# Reading a nanobody interface, change by change

The surface this nanobody covers is a patch of beta strands and loops, studded with aromatic and charged side chains and flanked by a proline-rich stretch near the N-terminus. It belongs to a bacterial putative ATP-dependent zinc protease domain-containing protein. All structures and binding effects here are computed, not measured.

Target: MTPKHTEDAPPPPKKKQRAHPPLTIGWREYVSLPELGLNDFTAKIDTGALTTALHATDIRTYTADNGNVWVQFRPPDLGHEAPEICHARVSDHRKVKNSGGVSEPRYFIRTNLRVEQRVFLVEISLTDRGELKYPMIIGRTALRGHGLVVDCGHSWLTRPKPKKNRSKE

Starting nanobody: QVQLVESGGGLVQAGGSLRLSCGASGTTVSSAVMGWYRQASGKQRELVASIFPDGTIIYADSVKGRFTISRDNAKNTVYLQMNSLKPEDTAVYYCKAFVPSRYYGTYYWGQGTQVTVSS

Folding the sequences together gives this model.
Amino acid sequence: MTPKHTEDAPPPPKKKQRAHPPLTIGWREYVSLPELGLNDFTAKIDTGALTTALHATDIRTYTADNGNVWVQFRPPDLGHEAPEICHARVSDHRKVKNSGGVSEPRYFIRTNLRVEQRVFLVEISLTDRGELKYPMIIGRTALRGHGLVVDCGHSWLTRPKPKKNRSKE
Amino acid sequence: QVQLVESGGGLVQAGGSLRLSCGASGTTVSSAVMGWYRQASGKQRELVASIFPDGTIIYADSVKGRFTISRDNAKNTVYLQMNSLKPEDTAVYYCKAFVPSRYYGTYYWGQGTQVTVSS
Repeated sequence: MTPKHTEDAPPPPKKKQRAHPPLTIGWREYVSLPELGLNDFTAKIDTGALTTALHATDIRTYTADNGNVWVQFRPPDLGHEAPEICHARVSDHRKVKNSGGVSEPRYFIRTNLRVEQRVFLVEISLTDRGELKYPMIIGRTALRGHGLVVDCGHSWLTRPKPKKNRSKE
Repeated sequence: QVQLVESGGGLVQAGGSLRLSCGASGTTVSSAVMGWYRQASGKQRELVASIFPDGTIIYADSVKGRFTISRDNAKNTVYLQMNSLKPEDTAVYYCKAFVPSRYYGTYYWGQGTQVTVSS
């Protein structure tokens, strides 16, 4: 009996992910991973990919006292304030075919993704994407069932690019 | 309530050494991911070193071979031994704890201690 010890609240019930009105998104959009502290960054919507991937380096697992496996990783450089290091609970460790056609093991996490006003739980693989233009790709499994329709001819349909240094395009 | 208190900062000449201490209460340092971060004036806070519950240690490349993180579980304290100090090591040094639990975890920060390395 340890009434003074406060544990995490259980995760909130998953947001209702049932039939939303369709939301048309561009082939790239601003998204957030709020529980990781990664906000307002560009993700490519990649319907050619099954699994979602987030750029990560220095990927290292550890076991918490309760036996749960966690991963610490260096998230992508977003060009604005963000944590240097993220922690998340590992949801899976399985092989994924990389861009060169070779299967490699990856760690997976489950975390909320925000696109405009929609927030929903996604599974994300962690992998080194340092040479690629976008720090995150959103694959088909994350798109299905969430009312997202991709317009491949447009970018930034859900909102303007975040302003961080008064850039002009 | 978790509290982290840093000590051991100060002014030191280049090439010198300092040892920082982070005393913890409200959590056990062996059950948390303990780390040292630093923030130079006008810069983003950056990781310096971490020690994990399972004993794994990581260092930033800029401090490898010069800094050593360690943990004394009996004193519930984490240390950062800083050797061969350089002017670019000048920063406020923060102790950080990430306390994992069943569903999420919680981050805690100390108040910081200033380290100034003069040439």

Numbering runs sequentially along each chain rather than following an antibody scheme. Each round alters the parent, meaning the best design so far.

## Round 1: F98Y

With F98Y, the nanobody is predicted to bind far more weakly than the parent. Its Phe98, in CDR3, rests against the target's Trp70 and His87, but the tyrosine variant cannot be placed reliably. The added hydroxyl may lack room or a hydrogen-bonding partner.

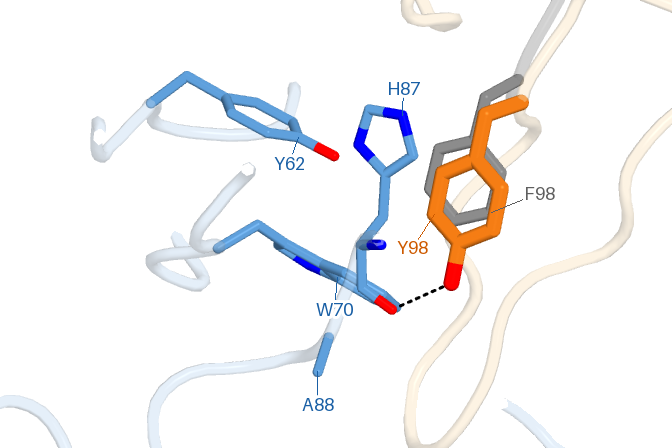
F98Y near target Tyr62, Trp70 and His87, with the old side chain gray, the new one orange and target residues blue. The close-ups each come from a single predicted structure, whose polar contacts are dashed; the text follows the consensus of the predictions, so the two can differ.

## Round 2: S101G

S101G is strongly affinity-enhancing in the prediction. CDR3's Ser101 contacts and hydrogen-bonds to target Asp8, whereas glycine only grazes Asp8, Asn66 and Trp70. Losing contacts doesn't explain a gain, but glycine's backbone freedom may let the loop settle more comfortably. This becomes the parent.

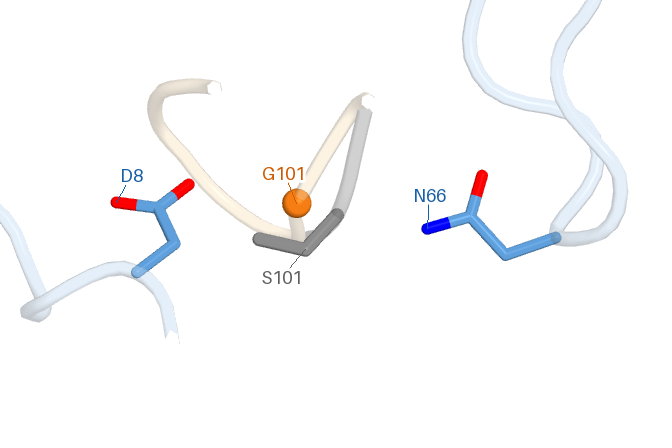
S101G beside target Asp8 and Asn66.

## Round 3: S31N/K96R

S31N/K96R is predicted to reduce affinity sharply. In CDR1, Asn31 keeps serine's hydrogen bond to target Asp65 and adds packing there. CDR3 position 96 goes from brushing target Ile85 to brushing His87, and the binder's Tyr103 gains contact with target Ala9. These contacts don't account for the loss, and neither change can be singled out.

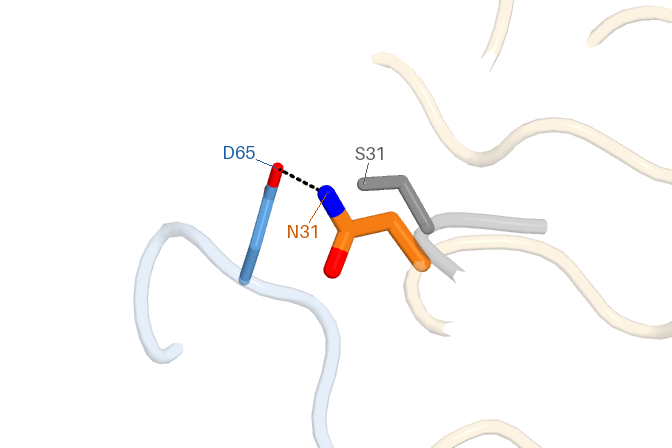
S31N next to target Asp65.

## Round 4: V33S

V33S makes the modelled binder much less sticky. Val33, in CDR1, nestles against the target's Tyr62 and His87; with serine, no dependable complex emerges. A smaller, polar side chain probably fills the space by these rings poorly.

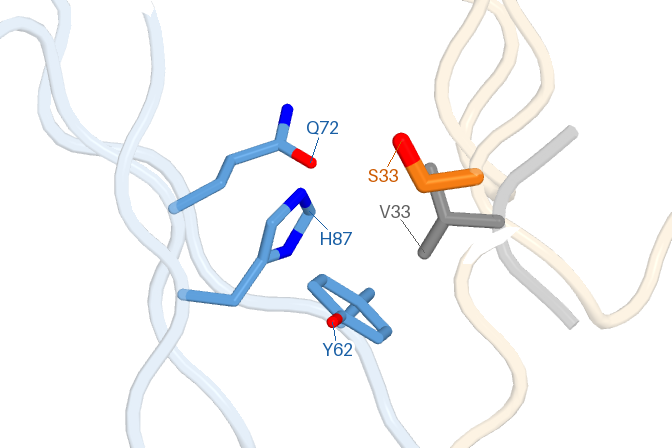
V33S with target Tyr62, Gln72 and His87.

## Round 5: P53E

The P53E variant is expected to bind far more weakly. CDR2's Pro53 lies against target Tyr62, while glutamate leaves the binding geometry uncertain. Proline offers a nonpolar ring and a constrained backbone, and a flexible, charged residue plausibly sacrifices both.

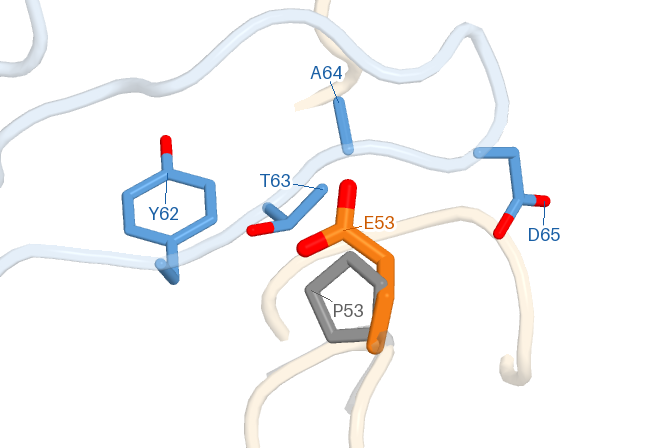
P53E alongside target Tyr62 through Asp65.

## Round 6: V33H/F98T

The computed verdict on V33H/F98T is strongly affinity-reducing. The binder's Val33 and Phe98 flank target His87, also touching Tyr62 and Trp70 respectively, and the variant has no trustworthy placement. Histidine is bulkier and more polar than valine, and threonine lacks phenylalanine's ring. Either or both could be responsible.

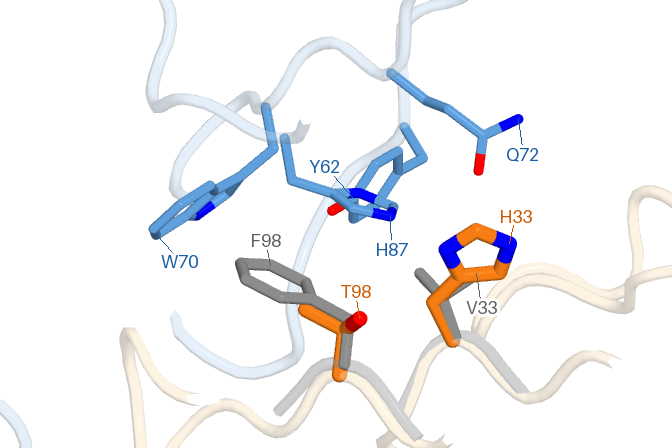
V33H/F98T laid onto the parent's pose, with target Tyr62, Trp70, Gln72 and His87.

## Round 7: G101N

Compared with the parent, G101N is predicted to lower affinity greatly. The binder's Gly101 only skims target Asp8, Asn66 and Trp70, yet asparagine leaves the complex unresolved. As with serine, a side chain here may hamper the loop's preferred shape.

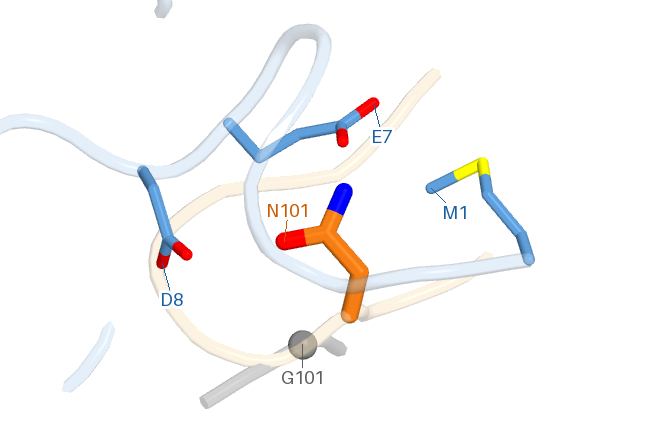
G101N near target Met1, Glu7 and Asp8.

## Round 8: F52Y/Y103N

F52Y/Y103N leaves the binder less sticky in the model. CDR2's Phe52 touches target Arg60, Tyr62 and Gln72; tyrosine adds a hydrogen bond to Gln72 but loses Arg60. In CDR3, Asn103 trades tyrosine's packing on target Pro10 and Pro11 for backbone and side-chain hydrogen bonds to Arg89. Neighboring Tyr104 loses its backbone hydrogen bond to target Asp8. The new polar contacts apparently don't repay the losses.

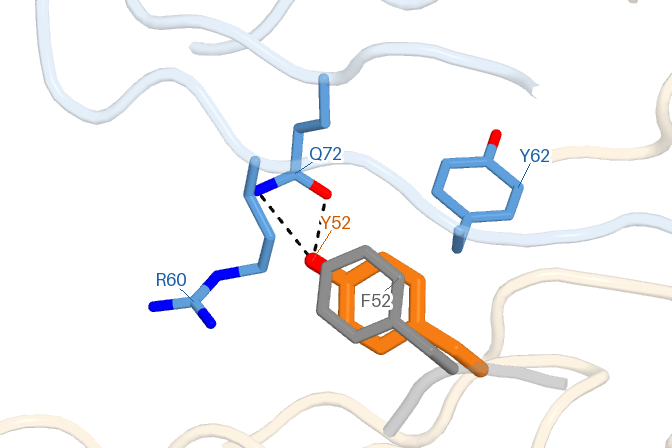
F52Y with target Arg60, Tyr62 and Gln72.

## Round 9: F98K

With F98K, predicted binding is far weaker than the parent's. The binder's ring against target Trp70 and His87 gives way to a flexible, charged chain, and no convincing arrangement results. Together with the tyrosine result, this suggests a site suited to a flat, wholly nonpolar side chain.

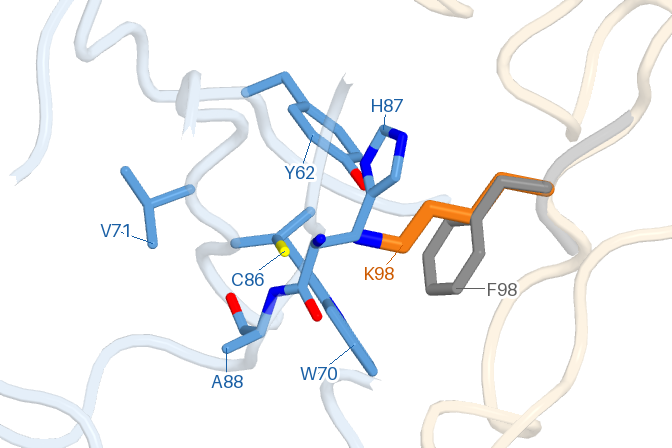
F98K laid onto the parent's pose, among target residues including Tyr62, Trp70 and His87.

## Round 10: Y103N

Y103N alone comes out roughly affinity-neutral in the prediction. The binder again gives up target Pro10 and Pro11 for a hydrogen bond to Arg89. Its Arg102 gains a backbone hydrogen bond to target Asn68, while its Tyr104 loses that to Asp8. The exchange seems even, which points to F52Y as the likely liability in round 8. The parent keeps Tyr103.

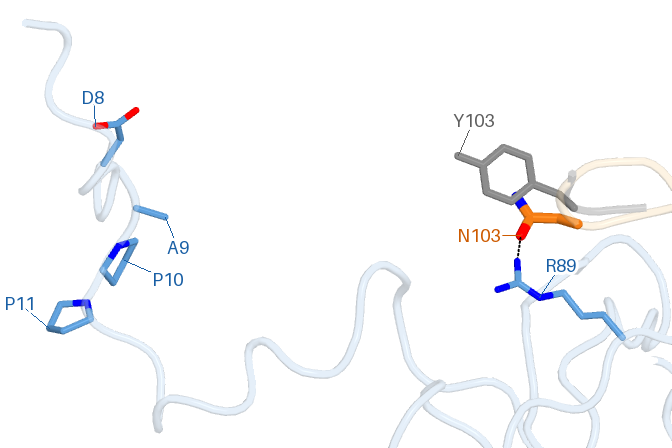
Y103N with target Asp8 through Pro11 and Arg89.

## Round 11: S31N/Y103F

S31N/Y103F is predicted to reduce affinity. The binder's Asn31 again hydrogen-bonds to and presses against target Asp65. Its Phe103 retains target Pro10 and Pro11, adding contact with Ala9 and a backbone hydrogen bond to Asp8. The contacts offer no explanation. Both pairs containing S31N lose ground, which is suggestive but doesn't isolate it.

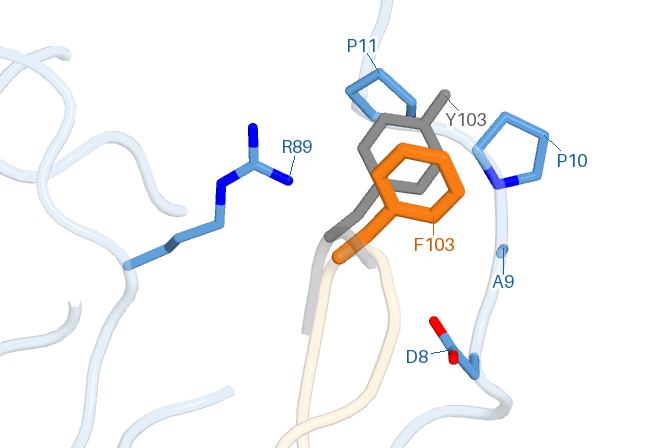
Y103F beside target Asp8 through Pro11 and Arg89.

## Round 12: G101D

G101D yields a less sticky binder, as computed. Of the target residues glycine skims, aspartate brushes only Trp70. Elsewhere, the binder's Arg102 gains a salt bridge to target Asp8, its Tyr103 hydrogen-bonds to Ala9's backbone and its Asp54 meets Tyr62, while its Tyr104 loses the backbone bond to Asp8. Those gains may soften the penalty relative to asparagine, but glycine still appears to suit the loop best.

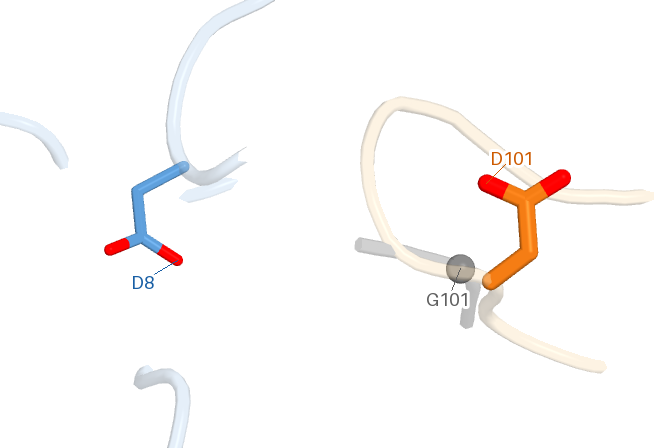
G101D next to target Asp8.

## Round 13: F52W

The F52W binder is expected to bind far more weakly. Phenylalanine fits against target Arg60, Tyr62 and Gln72, but with tryptophan the model finds no secure fit. Given the suspicion on tyrosine too, this spot may have little room for anything larger.

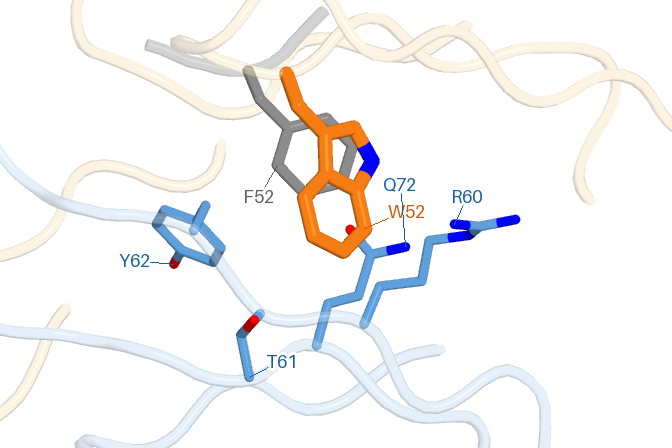
F52W with target Arg60, Thr61, Tyr62 and Gln72.

## Round 14: T106S

T106S registers as affinity-enhancing in the prediction. CDR3's Thr106 grazes target Thr6, whereas serine grazes Lys4 and Glu7. Farther away, the binder's framework Arg45 forms a salt bridge with target Glu84. Removing a methyl group may permit a subtle reseating, though the link is uncertain. This is the new parent.

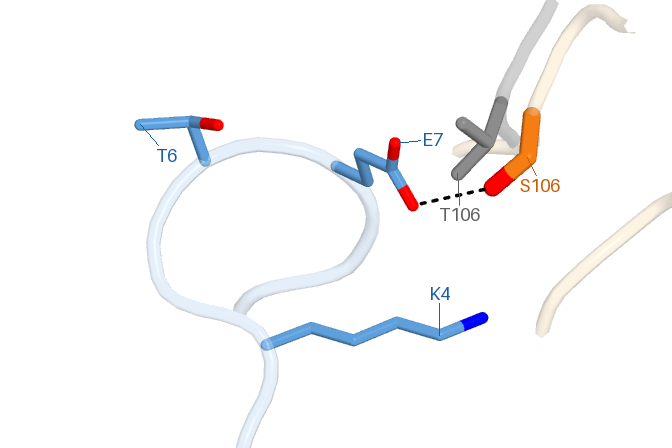
T106S near target Lys4, Thr6 and Glu7.

## Round 15: D54R/T56S

Relative to the parent, D54R/T56S is predicted to enhance affinity. In CDR2, Asp54 only brushes target Tyr62 and Thr63, while arginine lies against Thr63. Position 56 goes from a glancing contact with target Arg60 to no lasting contact. Arginine's reach may help, but the two effects can't be separated. Both changes are kept.

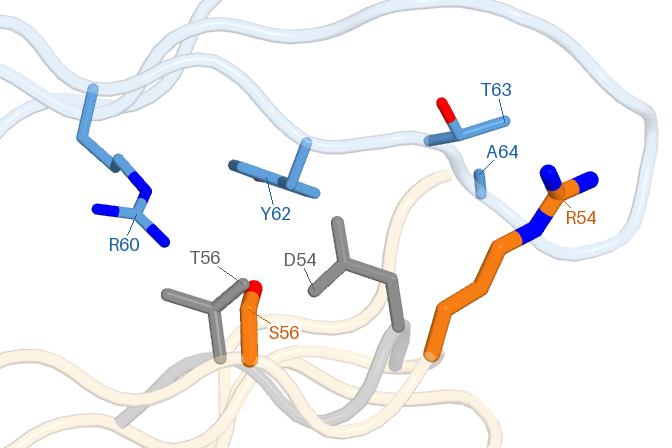
D54R/T56S with target Arg60, Tyr62, Thr63 and Ala64.

## The resulting design

The best design carries D54R/T56S/S101G/T106S and is predicted to bind far more strongly than the starting nanobody, with a confidently modelled interface.

Final nanobody: QVQLVESGGGLVQAGGSLRLSCGASGTTVSSAVMGWYRQASGKQRELVASIFPRGSIIYADSVKGRFTISRDNAKNTVYLQMNSLKPEDTAVYYCKAFVPGRYYGSYYWGQGTQVTVSS

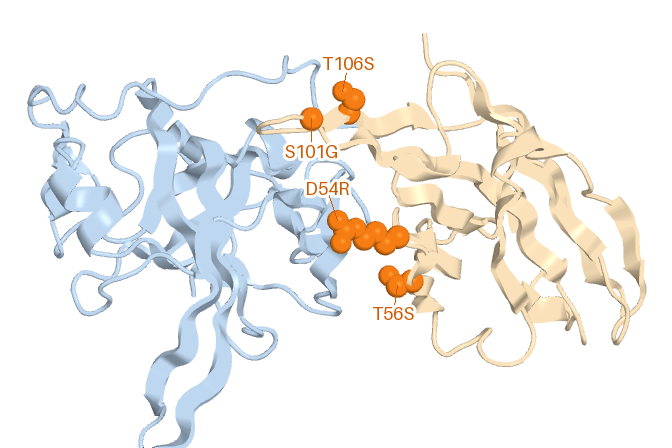
The final complex, with the target pale blue, the binder pale orange and side chains that differ from the start as orange spheres.

## What this target wants

The predictions favor snug, nonpolar side chains against the target's Tyr62, Trp70 and His87: valine at binder position 33, proline at 53 and phenylalanine at 52 and 98. Every variant altering these positions is predicted to bind more weakly, so avoid added polarity, charge or bulk there.

In CDR3, they favor glycine at 101 and serine over threonine at 106. The binder's Arg102, Tyr103 and Tyr104 hold target Asp8 through backbone hydrogen bonds, and position 103 tolerates either tyrosine against the target's prolines or asparagine reaching its Arg89.

Around the edge, the models support keeping the binder's Ser31 by target Asp65, its Arg45 by Glu84, and its Arg54/Ser56 pair, with the arginine against Thr63. Avoid chasing extra hydrogen bonds for their own sake, since several variants gain them and still lose predicted affinity.